# Tuning a minibinder against an HPt domain

The target was an HPt domain-containing protein from Chromatiaceae. Its binding site was a mostly helical surface that mixed hydrophobic side chains with polar and acidic ones, and the design was a 79-residue minibinder that faced it with two helices.

Target sequence: MSPNPVSQFDSLSARDEESALESAGDDAALAAELFEALIMGLPAEIESLRACLGESDWPGLAEYAHQTRGATRYCGVPALDAAIEALERAARASDPLRCSEGLAQVEVQVKRLVEP

Starting binder: SEQAAKEKKKKEVKALISDVFDWGFFQSLMRMERRVRKLRRSGGSQAEIEEAIRVFEDRVAELTEYAERLFAGVDARLA

Predicted starting complex, target first:
Amino acid sequence: MSPNPVSQFDSLSARDEESALESAGDDAALAAELFEALIMGLPAEIESLRACLGESDWPGLAEYAHQTRGATRYCGVPALDAAIEALERAARASDPLRCSEGLAQVEVQVKRLVEP
Amino acid sequence: SEQAAKEKKKKEVKALISDVFDWGFFQSLMRMERRVRKLRRSGGSQAEIEEAIRVFEDRVAELTEYAERLFAGVDARLA
């Protein structure tokens, strides 16, 4: 692992407002409401992912990540969505190092959304 | 027809709302299940278990009310 790379996820935008608007039927108020709902749910999601990682519960980690993509794929958060997908793949492979790295990346991308 | 296209779009947007709130429901359920399991393994009291369940029930009620408000808004704005 490189000690100081720009993450491949950092080249993706954190927020894609046009995509979010299109998914919400061009309803800007709704797109904003759904994004806020996602943001408000992310801290609890991170806690759940950390718990699974700490218990080596790879099936649980994969299921939490999979379910999160139902929300992230359509709310205009491409960097976070890609990070969640990578974490799900690592969990399905039962790869502890890649899961730990993947969760760290998910946390980075959540911070990009909430601390612009 | 124009009316049929509007009804189709309403359904698609409502499905998106449902997907986001189903995620919130799943998350709340799994957190409650993990909490109850840990309490049982550590000898937690029946009162602590009942509190974990009540927290989950309260969160579901909040999510349901919020989703219903968004659904009503879609009907008004995409009519």

All structures and binding effects here were computed, and none was tested experimentally. Each mutant was compared with its parent, the best design up to that point.

## 1. L16W

The binder's L16 rested against target residues S23, L34 and Y74. Predicted binding after L16W was about unchanged, so the parent stayed. Tryptophan kept those neighbors and added the target's A24 and C75, suggesting there was room here but little reward for filling it.

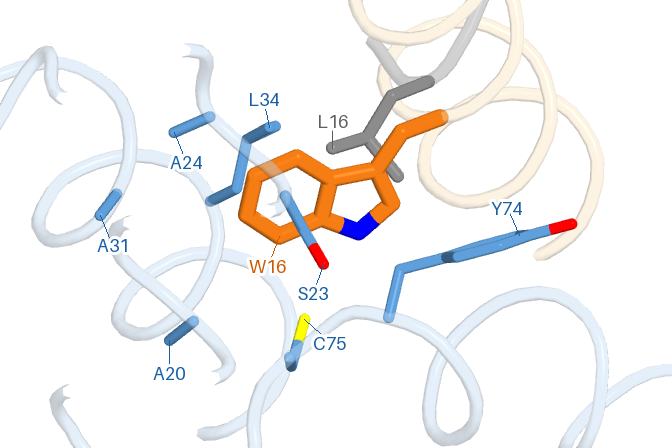
L16W near target S23, A24, L34, Y74 and C75, with the old side chain gray, the new one orange and target residues blue. These views use one predicted model apiece and draw its polar contacts as dashes; the discussion ignores those that don't recur across predictions.

## 2. F26N

The binder's F26 lay against target E63, Y64 and Q67. For the F26N mutant, predicted affinity rose, and it became the parent. Asparagine traded that packing for a hydrogen bond to Q67. A small amide may have suited this polar patch better than a phenyl ring.

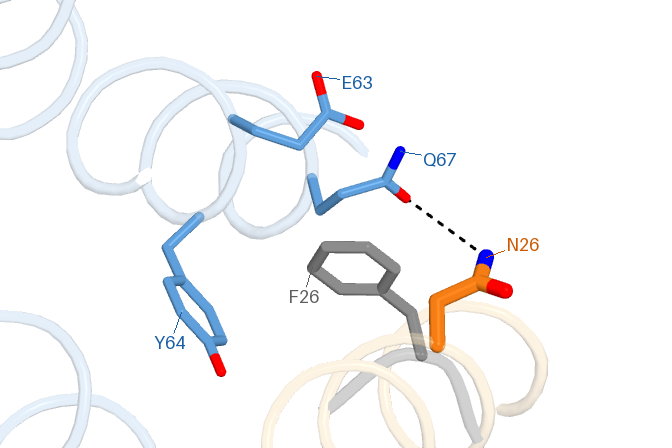
F26N beside target E63, Y64 and Q67.

## 3. Q27S

The binder's Q27 hydrogen-bonded to the target's E45 and G41 backbone. Q27S shortened it, and modeled affinity rose sharply, so the swap was kept.

Serine still bonded to E45 and also touched target Y64. Meanwhile, the binder's W23 gained a hydrogen bond to E45, and its R31 a salt bridge. The smaller residue probably let its neighbors gather around that carboxylate.

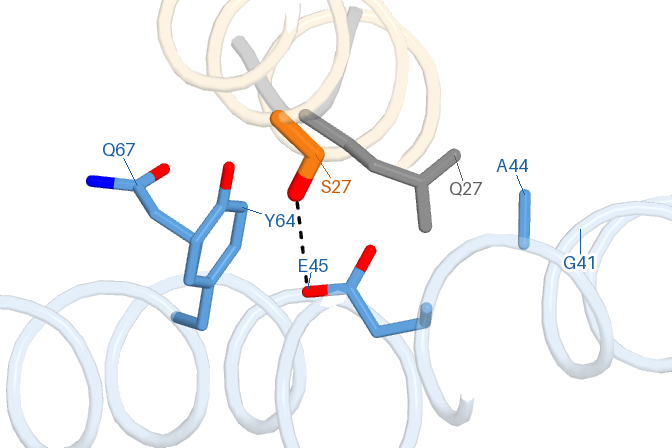
Q27S among target G41, E45 and Y64.

## 4. R31M

Besides its salt bridge to target E45, the binder's R31 hydrogen-bonded to target S48 and contacted Y64. With R31M, predicted binding went down steeply. Methionine touched target A44 and kept a backbone hydrogen bond with Y64, but lost the E45 and S48 links, which likely explained the drop.

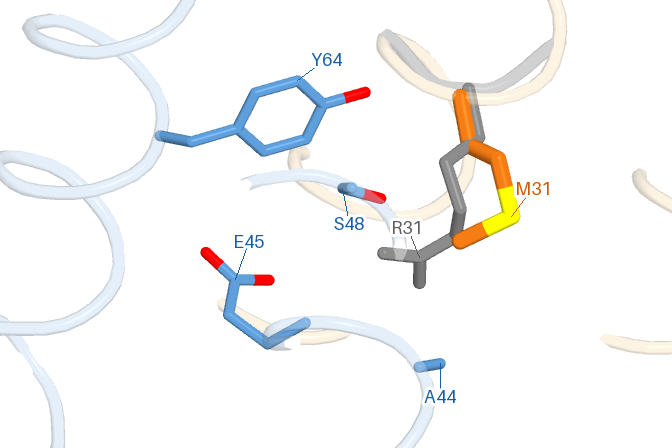
R31M near target A44, E45, S48 and Y64.

## 5. M30W

The binder's M30 sat against target E63 and Y64. Computed binding after M30W was greatly reduced. Tryptophan touched only Y64, and the binder's S27 and R31 stopped packing against that tyrosine. The rigid indole may have crowded a spot where flexible methionine fit.

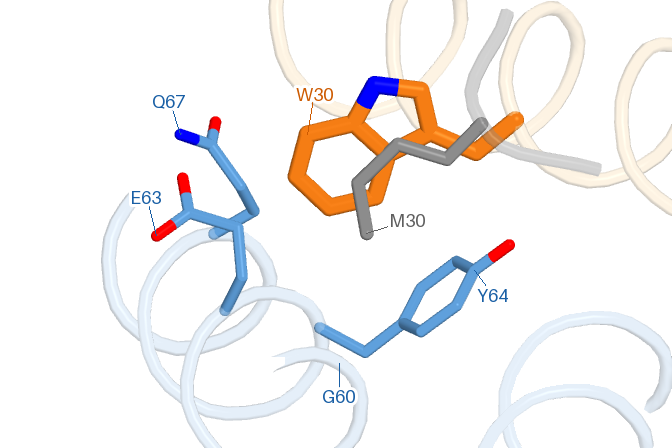
M30W beside target E63, Y64 and Q67.

## 6. L70E

On the binder's second helix, L70 leaned on target E33. For the L70E mutant, predicted affinity fell. Glutamate put a negative charge beside E33, and the binder's Y66 lost its hydrogen bonds to that residue. Repulsion may have contributed, along with the loss of a nonpolar side chain.

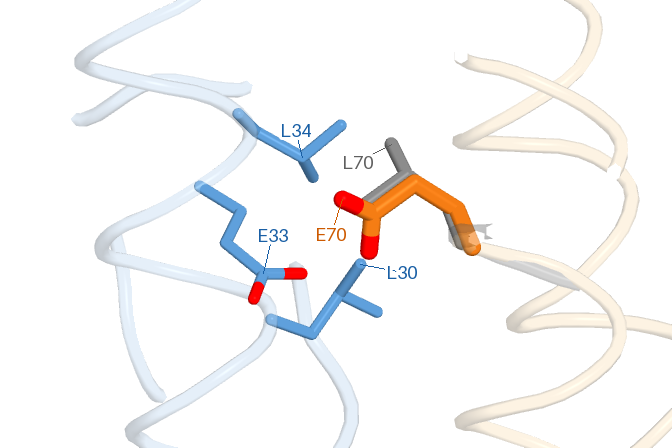
L70E near target L30, E33 and L34.

## 7. D22F + R34M

The binder's D22 only grazed target Q67, while its R34 formed salt bridges with target E55 and D57. D22F + R34M removed both charges, and modeled affinity fell. Phenylalanine still just brushed Q67, and methionine found no lasting partner. The lost bridges were the likelier cause, though neither swap was tested alone.

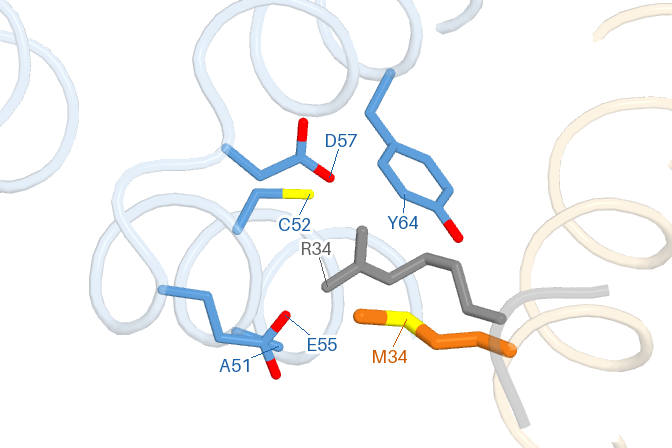
R34M near target E55, D57 and Y64.

## 8. L70R

This swap put a positive charge where the binder's L70 met target E33. With L70R, predicted binding went down sharply. Arginine formed a salt bridge with E33, but the binder's Y66 lost a hydrogen bond there and its V20 left target A71. Since both charges fared poorly, leucine's nonpolar character probably mattered.

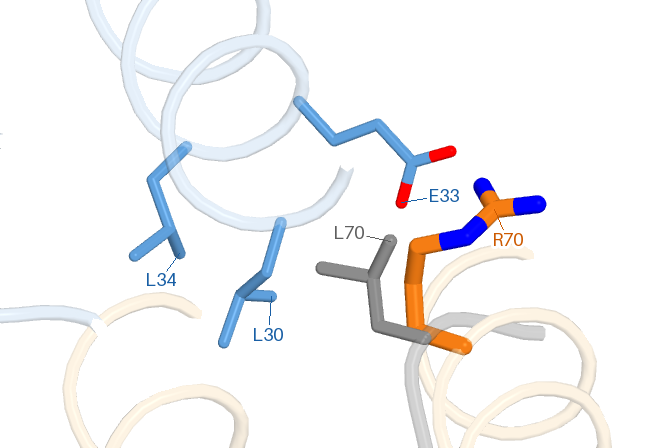
L70R beside target L30, E33 and L34.

## 9. L16M

The binder's L16 still touched target S23, L34 and Y74. Expected binding after L16M was essentially unchanged, and leucine stayed. Methionine also reached target A24 and L30, but as with tryptophan, wider contact brought no clear benefit.

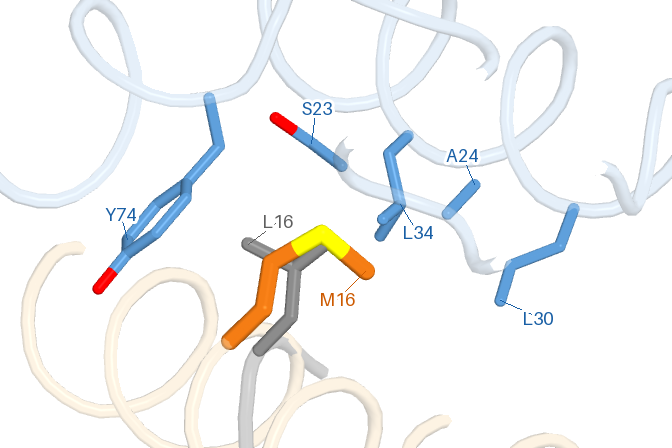
L16M among target S23, A24, L30, L34 and Y74.

## 10. W23I

The binder's W23 nestled among target L38, G41, E45, Q67, T68 and A71, hydrogen-bonding to E45 and T68. For the W23I mutant, predicted affinity fell steeply. Isoleucine reached only target Q67, G70 and A71, with no hydrogen bonds. Hydrophobicity alone apparently could not replace the indole's breadth and its NH donor.

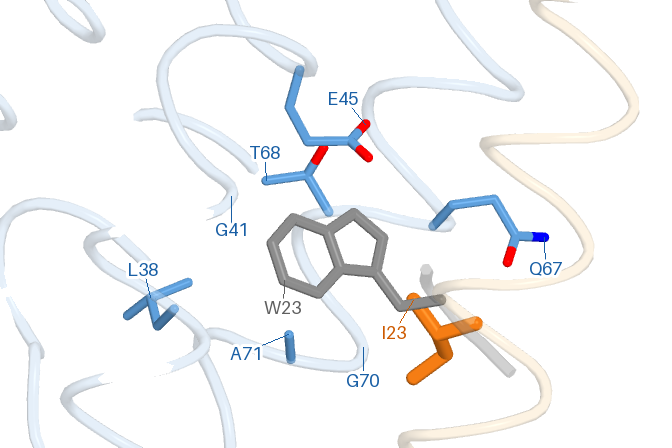
W23I among target L38, E45, Q67, T68 and A71.

## 11. V20P

The binder's V20 contacted target L34 and A71. V20P placed proline within the first helix, and modeled affinity fell. Proline kept only L34, while the binder's L16 shifted off its usual partners. Lacking a backbone NH, proline may have distorted the helix.

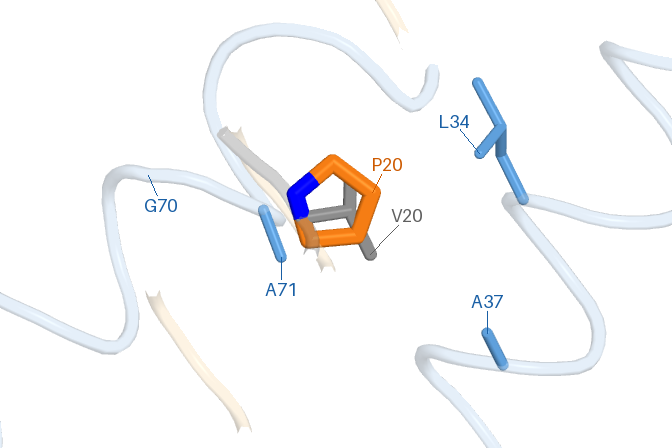
V20P near target L34, A37 and A71.

## 12. Y66D

The binder's Y66 touched target A37 and hydrogen-bonded to the side chain and backbone of target E33. With Y66D, predicted binding stayed about put, and so did the parent. Aspartate made no stable contact, suggesting that tyrosine's bonds had contributed little.

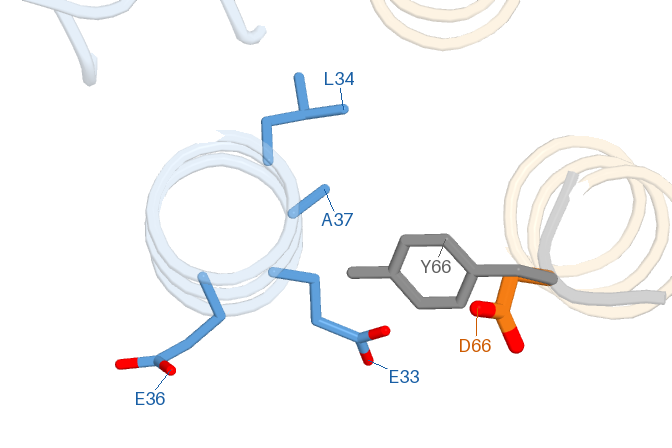
Y66D near target E33, E36 and A37.

## 13. D19I

The binder's D19 skimmed target G70 and Y74. Computed binding after D19I was roughly unchanged, and the swap was dropped. Isoleucine settled against Y74, but the binder's V20 and S27 lost some packing, perhaps canceling any gain.

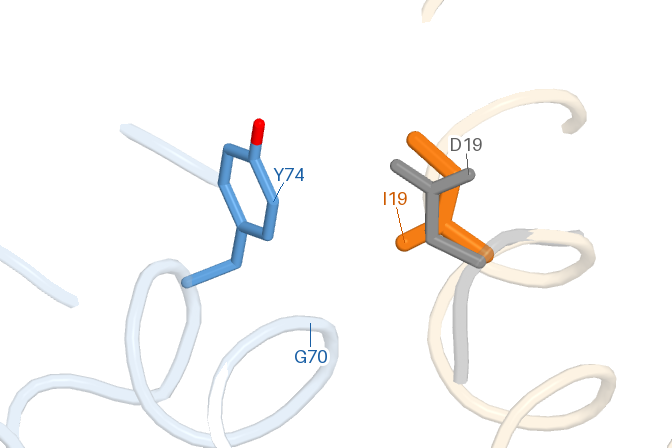
D19I beside target G70 and Y74.

## 14. W23E

The binder's W23 spanned the surface between target L38 and A71, bonding to target E45 and T68. For the W23E mutant, predicted affinity fell far below the parent's. Glutamate touched only target Q67 and G70. As with isoleucine, losing the ring's packing and hydrogen bonds was the probable cost.

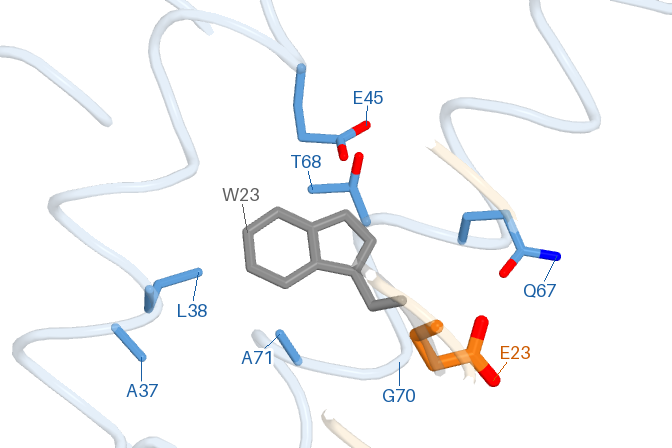
W23E among target L38, E45, Q67, T68 and G70.

## 15. V13L

The binder's V13 lay against target A24 and L30. V13L lengthened it, and modeled affinity rose, giving a new parent. Leucine had the same partners, so the contacts did not explain the gain, though a snugger fit was plausible.

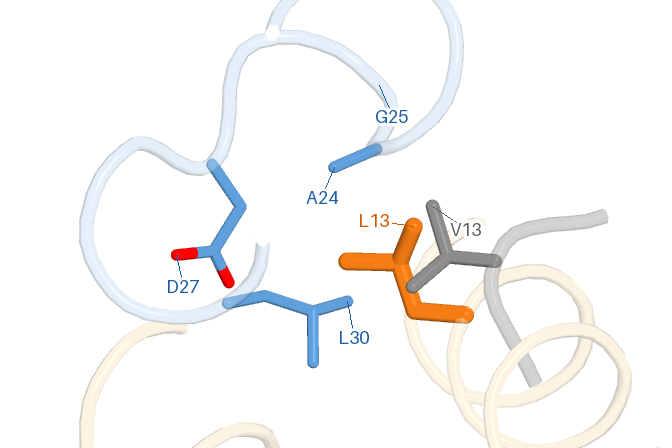
V13L near target A24, G25, D27 and L30.

## 16. L16Y + R31K

The binder's L16 now touched target A24, L34 and Y74, and its R31 engaged target A44, E45, S48 and Y64. With L16Y + R31K, predicted binding went down sharply.

Tyrosine kept leucine's partners and bonded to the Y74 backbone, whereas lysine retained only the backbone bond with Y64. The swaps were not separated, but the resemblance to R31M suggested that positive charge could not replace arginine's reach and hydrogen bonding.

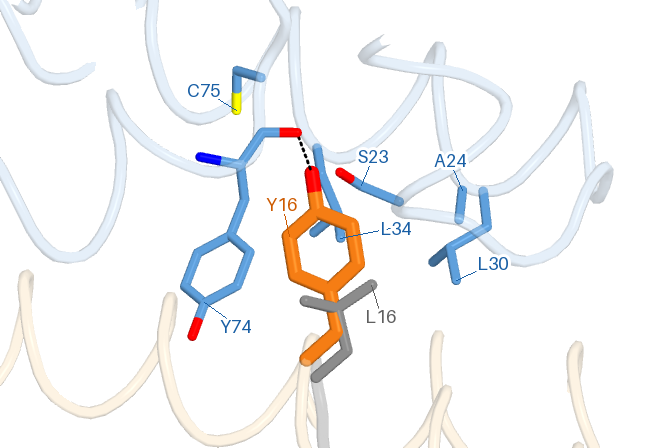
L16Y among target S23, A24, L34 and Y74.

## 17. V20F + A67R

The binder's V20 met target L34, A71 and Y74, while its A67 had no regular target partner. Predicted binding after V20F + A67R improved, and both swaps were carried forward.

Phenylalanine kept valine's contacts and added target A37, L38 and C75, while arginine remained unengaged. Fuller coverage of this hydrophobic patch was a plausible reason, although the pairing left each swap's share unknown.

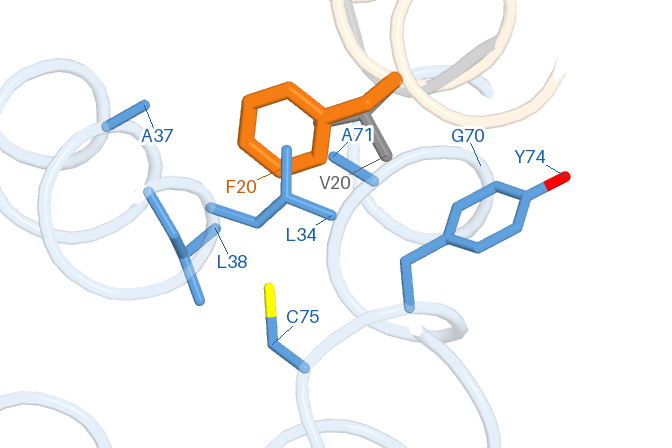
V20F among target L34, A37, L38, A71, Y74 and C75.

## 18. L70R

In the new parent, the binder's L70 still rested on target E33. For this L70R mutant, predicted affinity fell. Arginine merely grazed target E33, L34 and A37, with no salt bridge, again suggesting that the position suited a nonpolar residue.

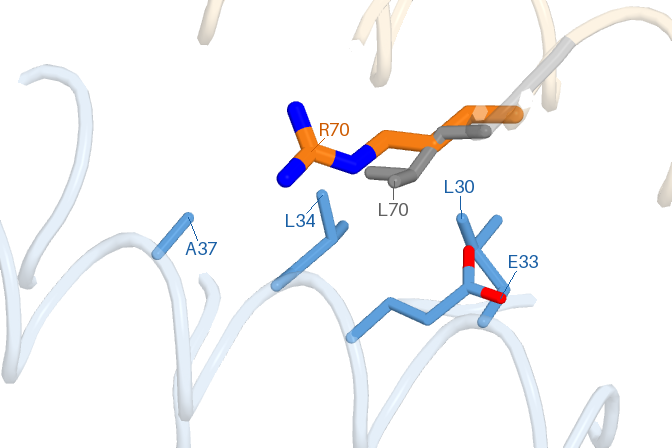
L70R near target L30, E33, L34 and A37.

## 19. I17L + F20R

The binder's I17 touched target L30, and its F20 covered the patch around target L34, A71 and Y74. I17L + F20R changed both, and modeled affinity fell steeply. Leucine preserved the L30 contact, but arginine held only L34. A charge in this hydrophobic patch was the likelier problem, though neither swap was isolated.

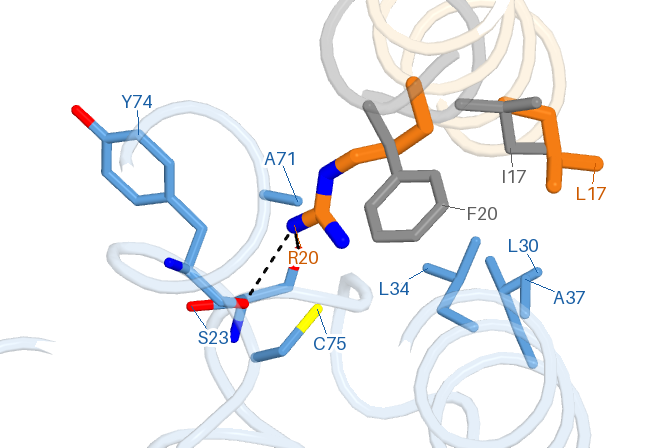
I17L + F20R near target L30, L34, A71 and Y74.

## What this target wants

The best design came from mutant 17 and carried V13L + V20F + F26N + Q27S + A67R. It was predicted to bind far better than the start, with a confidently modeled interface.

Final binder: SEQAAKEKKKKELKALISDFFDWGFNSSLMRMERRVRKLRRSGGSQAEIEEAIRVFEDRVAELTEYRERLFAGVDARLA

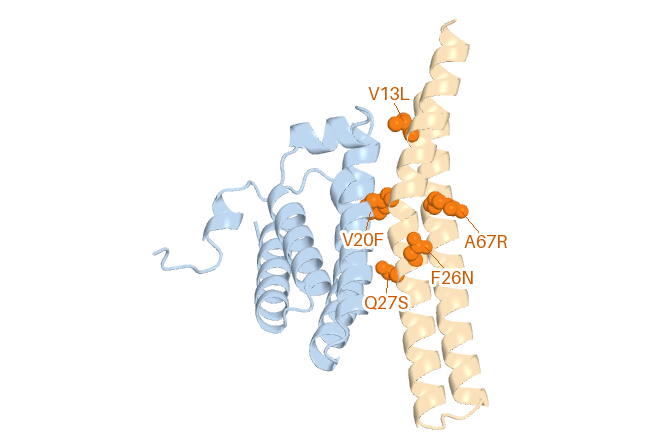
The final complex, with the target pale blue, the binder pale orange and side chains that differ from the start as orange spheres.

The predictions favored an interface carried by the binder's first helix. Tryptophan at 23 anchored it between target L38, E45 and T68. Beside that anchor, the best design was hydrophobic, with leucine at 13 against target L30 and phenylalanine at 20, introduced together with A67R, across the target's L34 and Y74 patch.

Farther along, the models preferred small polar residues: asparagine at 26 for target Q67 and serine at 27 for target E45. They also favored keeping arginine at 31 for target E45 and S48, and probably at 34 for target E55 and D57.

The predictions argued against replacing the binder's W23 or R31, or placing tryptophan at 30, either charge at 70, or proline and probably arginine at 20. Single swaps at binder positions 16, 19 and 66 made little predicted difference, even when they added or removed contacts.